# Mutations in a nanobody designed against TusA

The target is TusA, a small sulfur carrier protein from Enterobacterales.

Target sequence: MILNLIGLRCPEPIMVIRKTIRNIKKNEKILVLSDDPATKRDIPNFCYFMEHQLLKHEITIKPYRFLLKKGL

Starting nanobody (VHH) sequence: EVQLLESGGGLVQPGGSLRLSCAASGRTISNYDLAWFRQAPGKERELVSEIESDGTIYYADSVKGRFTISRDNSKNTLYLQMNSLKPEDTAVYYCNALRIRGGNVSIYWGQGTLVTVSS

The predicted pose of the binder on its target:
């Protein structure tokens, strides 16, 4: 699924990602679109601490793209 | 569009109680997840409690057992009963409404209400 977070700013992106990923099944994927610089740090940290996978990311050009896979 | 207006903040002594209200207007909020956040000076905004549209409730550990969140969909209003207040509960309290539908995000914040707990 595609999750559009363009225009949102800290802490909003992580609030939305956490709620979205809670409601999907293990191994399902989310493509996150963002333009908040804080997400460059916050999304990888979220995936690490919550034991989800960051499969790919592109952060050199806006919008930033993060492909997440639900682990737990 | 949803507009959120908090009320019920004020100055209270430690051990006291306050009841916060958040009145929503513009549309019904029955399908929204509702939350209280707070922000103390110099700190990040933090989640206090959440009540989801399906009735599921969450509390931060620091307030569990002292605060009670509730919603009244017929009045389009969110509440926070705060008991056994402590100085560390001093903050601006914000109402939040969130709905995620098919990857589309609707998020709204109130302007905040100040709670001061001091001896």
């Amino acid at each position: 699924m595609i999750l559009n977070l363009i225009g949102l700013r800290c802490p909003e992106p992580i609030m939305v990602i956490r709620k979205t990923i809670r409601n999907i099944k293990k191994n399902e994927k989310i493509l996150v679109l963002s333009d908040d610089p804080a997400t460059k740090r916050d999304i990888p940290n979220f995936c690490y601490f919550m034991e989800h996978q960051l499969l790919k990311h592109e952060i050199t050009i806006k919008p930033y793209r993060f492909l997440l896979k639900k682990g737990l | 569009e949803v507009q959120l207006l908090e009320s019920g903040g004020g100055l209270v002594q430690p051990g006291g109680s306050l009841r916060l209200s958040c009145a929503a207007s513009g549309r019904t909020i029955s399908n929204y997840d509702l939350a209280w956040f707070r922000q103390a000076p110099g700190k990040e905004r933090e989640l206090v409690s959440e009540i989801e549209s399906d009735g599921t409730i969450y509390y931060a550990d620091s307030v569990k057992g002292r605060f009670t969140i509730s919603r009244d969909n017929s009045k389009n209003t969110l509440y926070l009963q705060m008991n056994s207040l402590k100085p560390e509960d001093t903050a601006v309290y914000y109402c939040n409404a969130l709905r995620i539908r098919g990857g589309n995000v609707s998020i709204y914040w109130g302007q905040g209400t100040l709670v001061t707990v001091s001896s």

The site centres on a helical stretch of the target that includes E12, M15, V16, R18, K19 and R22, with N4, L5, L8 and P11 nearby. Both chains are numbered sequentially, so nanobody positions follow no antibody numbering scheme. Mutations always refer to the binder. All structures and binding effects are evaluated in silico, and none is measured.

## 1. D33->G, Y58->N

D33 in CDR1 lies against target K19 and forms a salt bridge with it, while Y58 in CDR2 has no stable contact. This pair is predicted to weaken affinity and is dropped. No reliable complex emerges. Glycine removes both charge and packing beside the lysine, a plausible cause, although Y58->N may contribute.

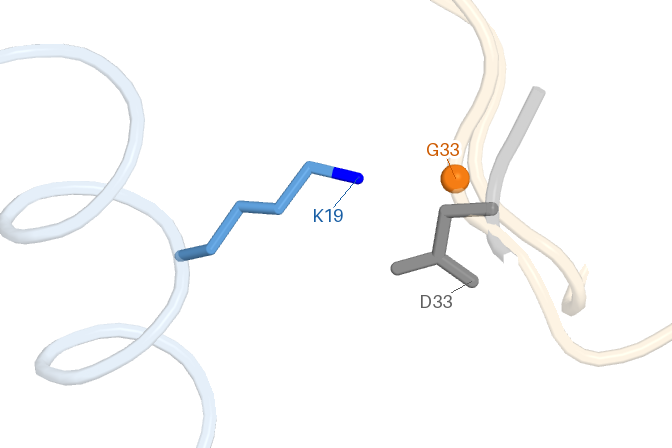
D33->G beside target K19, with the old side chain gray, the new one orange and target residues blue, as in all close-ups. Dashes in these pictures mark polar contacts in a single prediction; the discussion ignores those that don't recur across predictions.

## 2. T28->S, E52->D, I100->V

T28 in CDR1 makes no lasting contact, E52 in CDR2 pairs with target K19 and R22, and I100 in CDR3 rests on target V16 and K19. With these mutations, the complex is expected to form about as readily, so the starting design stays.

D52 keeps both salt bridges, V100 touches only V16, and S28 remains free. Binder E50 gains target R18 and binder L98 gains target M15, while a backbone hydrogen bond between binder G103 and target N4 disappears. These shifts may offset one another.

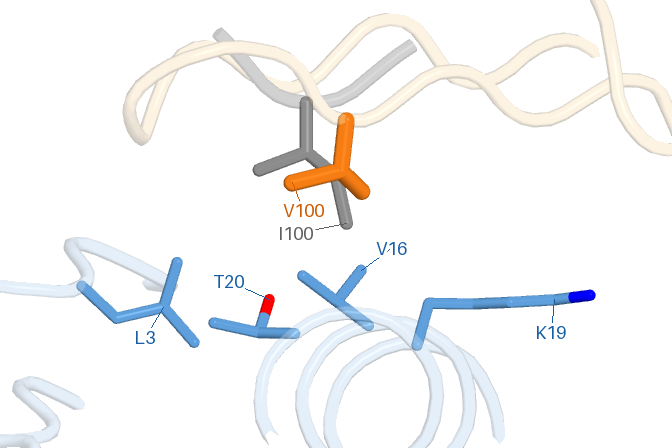
I100->V with target L3, V16, K19 and T20.

## 3. T56->D, I100->V

T56 in CDR2 has no steady partner, and I100 covers target V16 and K19. The mutant is predicted to be affinity-lowering and is discarded. Its placement is uncertain. Since V100 is tolerated in mutant 2, suspicion falls on D56, though the contacts offer no explanation.

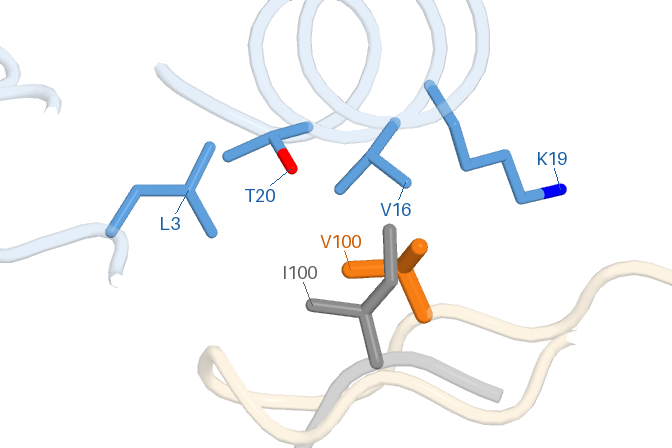
I100->V near target L3, V16, K19 and T20.

## 4. E52->D, I107->V

E52 bridges target K19 and R22, and I107 in CDR3 leans on target E12. These mutations weaken predicted affinity and are not kept. The model finds no dependable pose. D52 holds its salt bridges in mutant 2, so lost nonpolar bulk at 107 is the likelier cause.

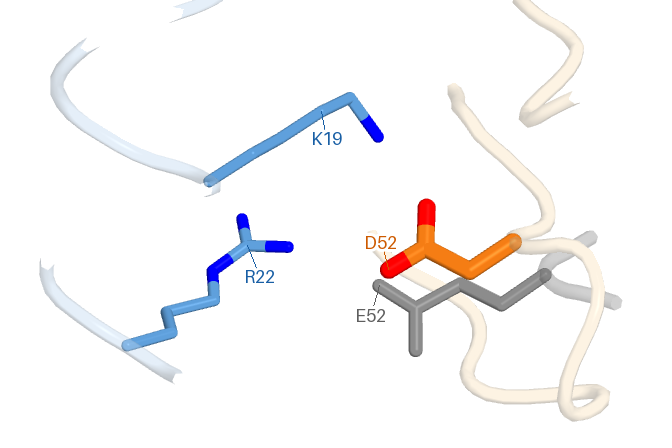
E52->D with target K19 and R22.

## 5. D33->T, I107->R

D33 pairs with target K19, and I107 lies against target E12. If the binder takes both mutations, its complex is expected to form less readily, and the starting design remains. No pose is trustworthy. Arginine could in principle pair with E12, but the mutant gives up an acid and a hydrophobic side chain, and either loss may matter.

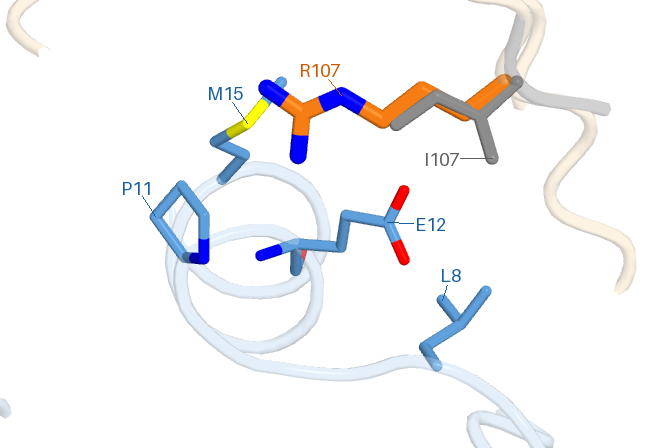
I107->R laid onto the earlier design's pose, with target L8, P11, E12 and M15.

## 6. E52->D, Y58->E, V105->I

E52 pairs with target K19 and R22, Y58 has no regular partner, and V105 in CDR3 sits on target V16. This mutant is predicted to be affinity-enhancing and becomes the best design so far.

E58 adds salt bridges to target R18 and R22, while D52 and I105 keep their predecessors' partners. Binder F37 and W109 now reach target P11, and binder I107 reaches target L8, although the G103 hydrogen bond is lost. An extra acid facing two arginines and fuller hydrophobic packing probably both help, but neither is isolated.

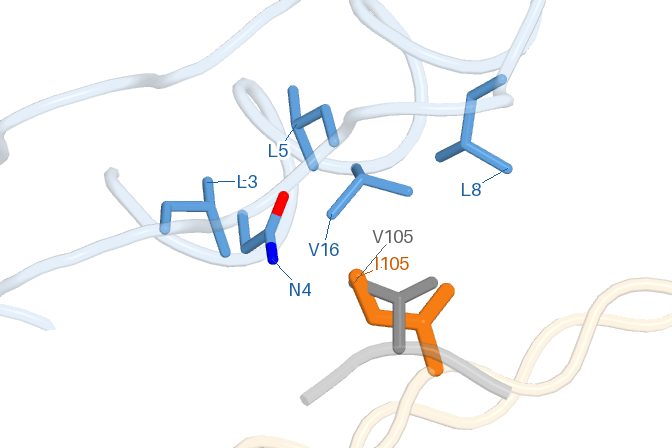
V105->I with target L3, N4, L5, L8 and V16.

## 7. D33->N, D52->W, L98->Y

D33 pairs with target K19, D52 with K19 and R22, and L98 in CDR3 lies across target M15 and K19. The combination greatly weakens predicted affinity and is rejected. No credible complex is obtained. Removing two acids while adding two large rings probably spoils both charge pairing and fit around K19.

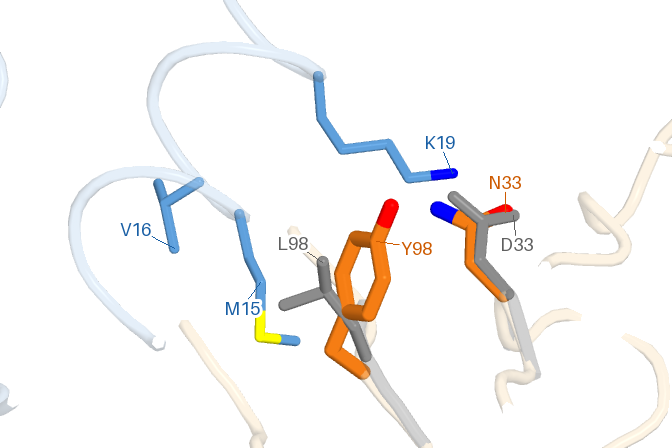
L98->Y and D33->N laid onto the earlier design's pose, with target M15, V16 and K19.

## 8. I100->V, I105->T

Both isoleucines contact target V16, and I100 also meets K19. With both replaced, the complex is expected to form less readily, so mutant 6 stands. V100 retains only K19, T105 merely grazes V16, and binder E58 loses target R22. The smaller side chains, one of them polar, appear to leave V16 poorly covered.

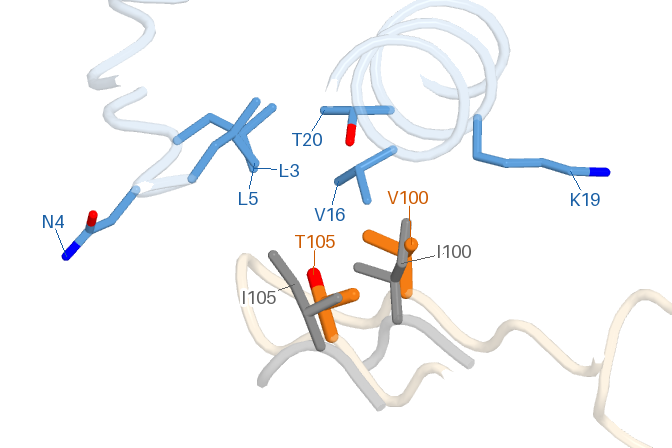
I100->V and I105->T with target L3, N4, L5, V16, K19 and T20.

## 9. D52->E, I105->K

D52 bridges target K19 and R22, and I105 rests on target V16. The mutant is predicted to be affinity-lowering and is set aside.

E52 keeps both bridges. K105 touches target L5, L8 and V16 and hydrogen-bonds to the backbone of N4. These broader contacts may fail to repay the cost of placing a charge among hydrophobic residues.

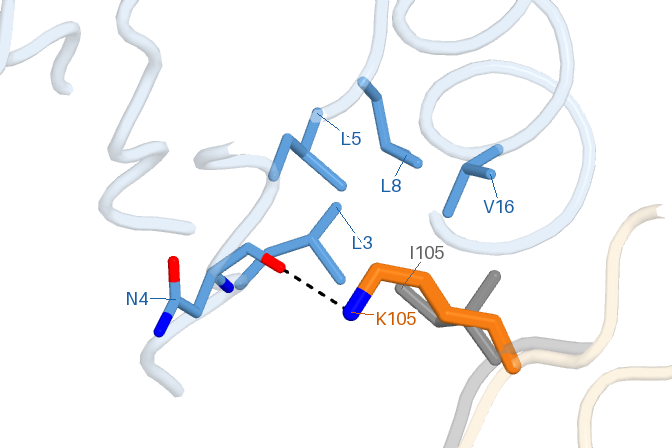
I105->K with target L3, N4, L5, L8 and V16.

## 10. N31->S, I105->V

N31 in CDR1 has no persistent contact, and I105 meets target V16. The pair weakens modelled affinity and is not retained. S31 stays free and V105 still touches V16, but binder I107 loses target L8. This suggests that isoleucine's extra carbon supports neighbouring packing, though an effect of S31 is not excluded.

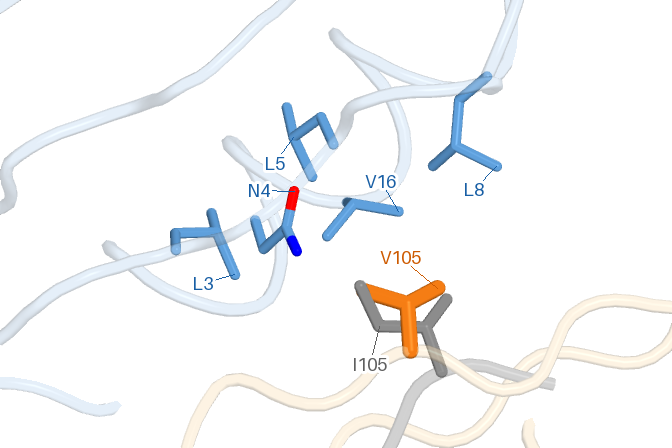
I105->V with target L3, N4, L5, L8 and V16.

## 11. D52->E, E58->R, I105->L

D52 pairs with target K19 and R22, E58 with target R18 and R22, and I105 covers target V16. After these mutations, the complex is expected to form far less readily, and mutant 6 remains. The pose is unresolved. R58 would face two arginines, making repulsion the likeliest cause, although leucine's different branching may add to it.

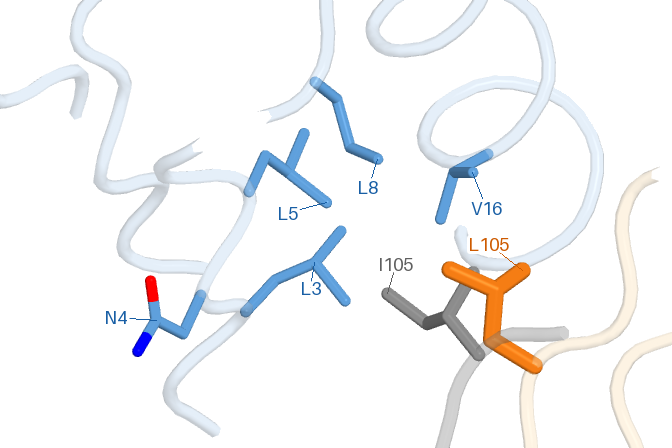
I105->L with target L3, N4, L5, L8 and V16.

## 12. T28->S, I100->V

T28 has no stable partner, and I100 contacts target V16 and K19. The mutant is predicted to be roughly affinity-preserving and is not adopted. S28 stays free and V100 keeps both contacts, so valine seems sufficient here when I105 is present.

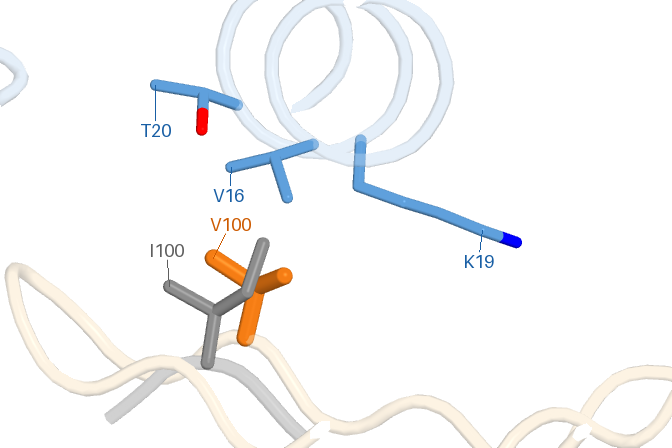
I100->V with target V16, K19 and T20.

## 13. L98->F, I100->V

L98 lies on target M15 and K19, and I100 on target V16 and K19. These mutations leave predicted affinity about as is, and the best design so far is unchanged. Both new residues keep those partners, while binder E50 loses its salt bridge to K19. Position 98 apparently accommodates a ring without clear benefit.

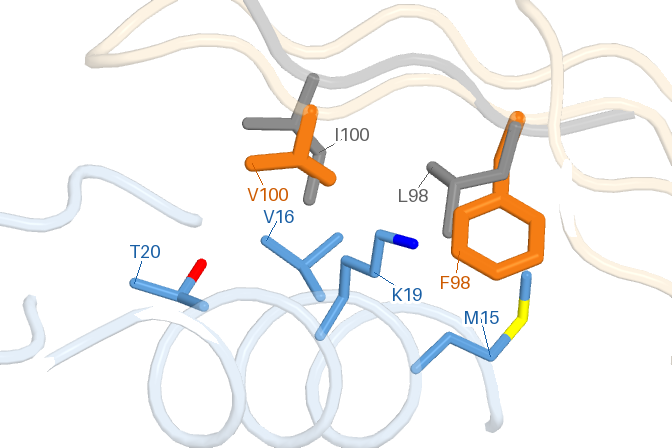
I100->V and L98->F with target M15, V16, K19 and T20.

## 14. E50->P, D52->E, E58->K

These CDR2 acids share the target's basic patch: E50 pairs with R18 and K19, D52 with K19 and R22, and E58 with R18 and R22. With all three mutated, the complex is expected to form much less readily, and the mutant is dropped. It cannot be placed reliably. As in mutant 11, a positive charge at 58 probably repels the arginines, and proline may also distort the binder's strand.

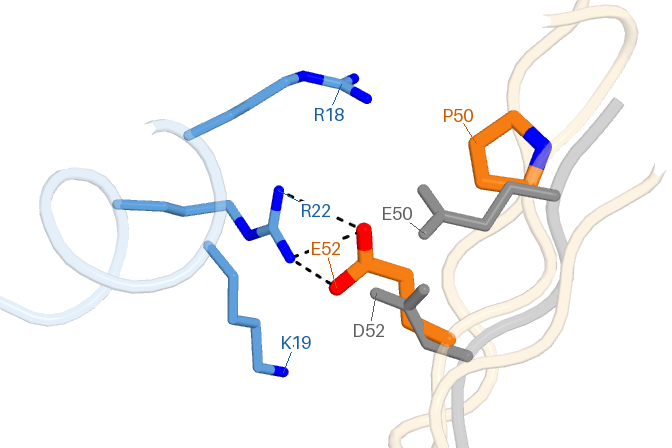
D52->E and E50->P with target R18, K19 and R22.

## 15. N96->F, N104->H

In CDR3, N96 only brushes target M15, and N104 has no steady contact. The mutant is predicted to be affinity-enhancing and replaces mutant 6 as the best design so far.

F96 settles against M15, as does binder framework residue L47, while H104 remains free. Binder L98 gains target V16, but L98, E50 and D52 all let go of target K19. Enclosing the methionine in nonpolar side chains plausibly outweighs those losses, though F96 is not tested alone.

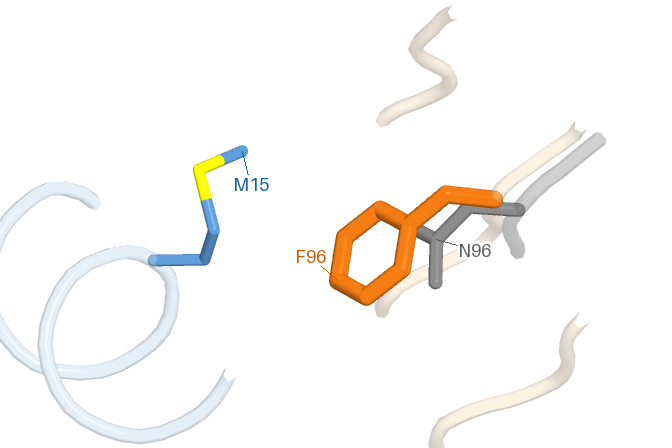
N96->F with target M15.

## 16. D33->E, E50->M

D33 lies against target K19 and pairs with it. E50 now touches target M15 and bridges R18 and R22. The two mutations improve predicted affinity and are carried forward.

E33 still rests on K19 but forms its salt bridge with R22, which M50 only skims. Binder D52 and L98 regain K19. The longer acid at 33 may take over part of E50's role while its removal eases crowding of negative charges, but the two effects are not separated.

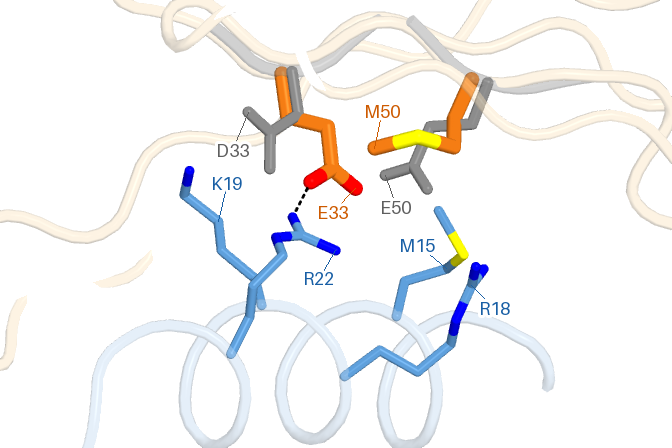
D33->E and E50->M with target M15, R18, K19 and R22.

## The resulting design

Mutant 16 is the best overall, with a confidently modelled interface and far better predicted binding than the start. It carries D33->E, E50->M, E52->D, Y58->E, N96->F, N104->H and V105->I.

Final sequence: EVQLLESGGGLVQPGGSLRLSCAASGRTISNYELAWFRQAPGKERELVSMIDSDGTIEYADSVKGRFTISRDNSKNTLYLQMNSLKPEDTAVYYCFALRIRGGHISIYWGQGTLVTVSS

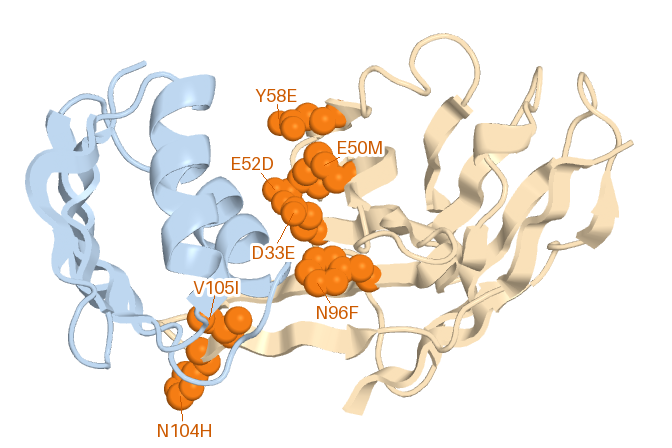
The final complex, with the target pale blue, the binder pale orange and side chains that differ from the start as orange spheres.

## What the target wants from a binder

The predictions favor acids at binder positions 33, 52 and 58, facing target R18, K19 and R22. An acid at 50 is dispensable, at least alongside E33. In the final model, binder framework residue E44 also pairs with target R41.

They also favor nonpolar cover beside that basic patch. Binder F37, L47, F96 and L98 surround target M15, and L98, I100 and I105 cover target V16. Binder I107 meets target L8 and E12, while W109 rests on target P11 and hydrogen-bonds to E12. Isoleucine appears preferable at 105 and 107, whereas valine at 100 and phenylalanine at 98 can be tolerated.

The changes to avoid, all inferred from combined mutations, are a positive charge at 58, loss of the acid at 33 or 52, and smaller, polar or charged side chains at 105 and 107.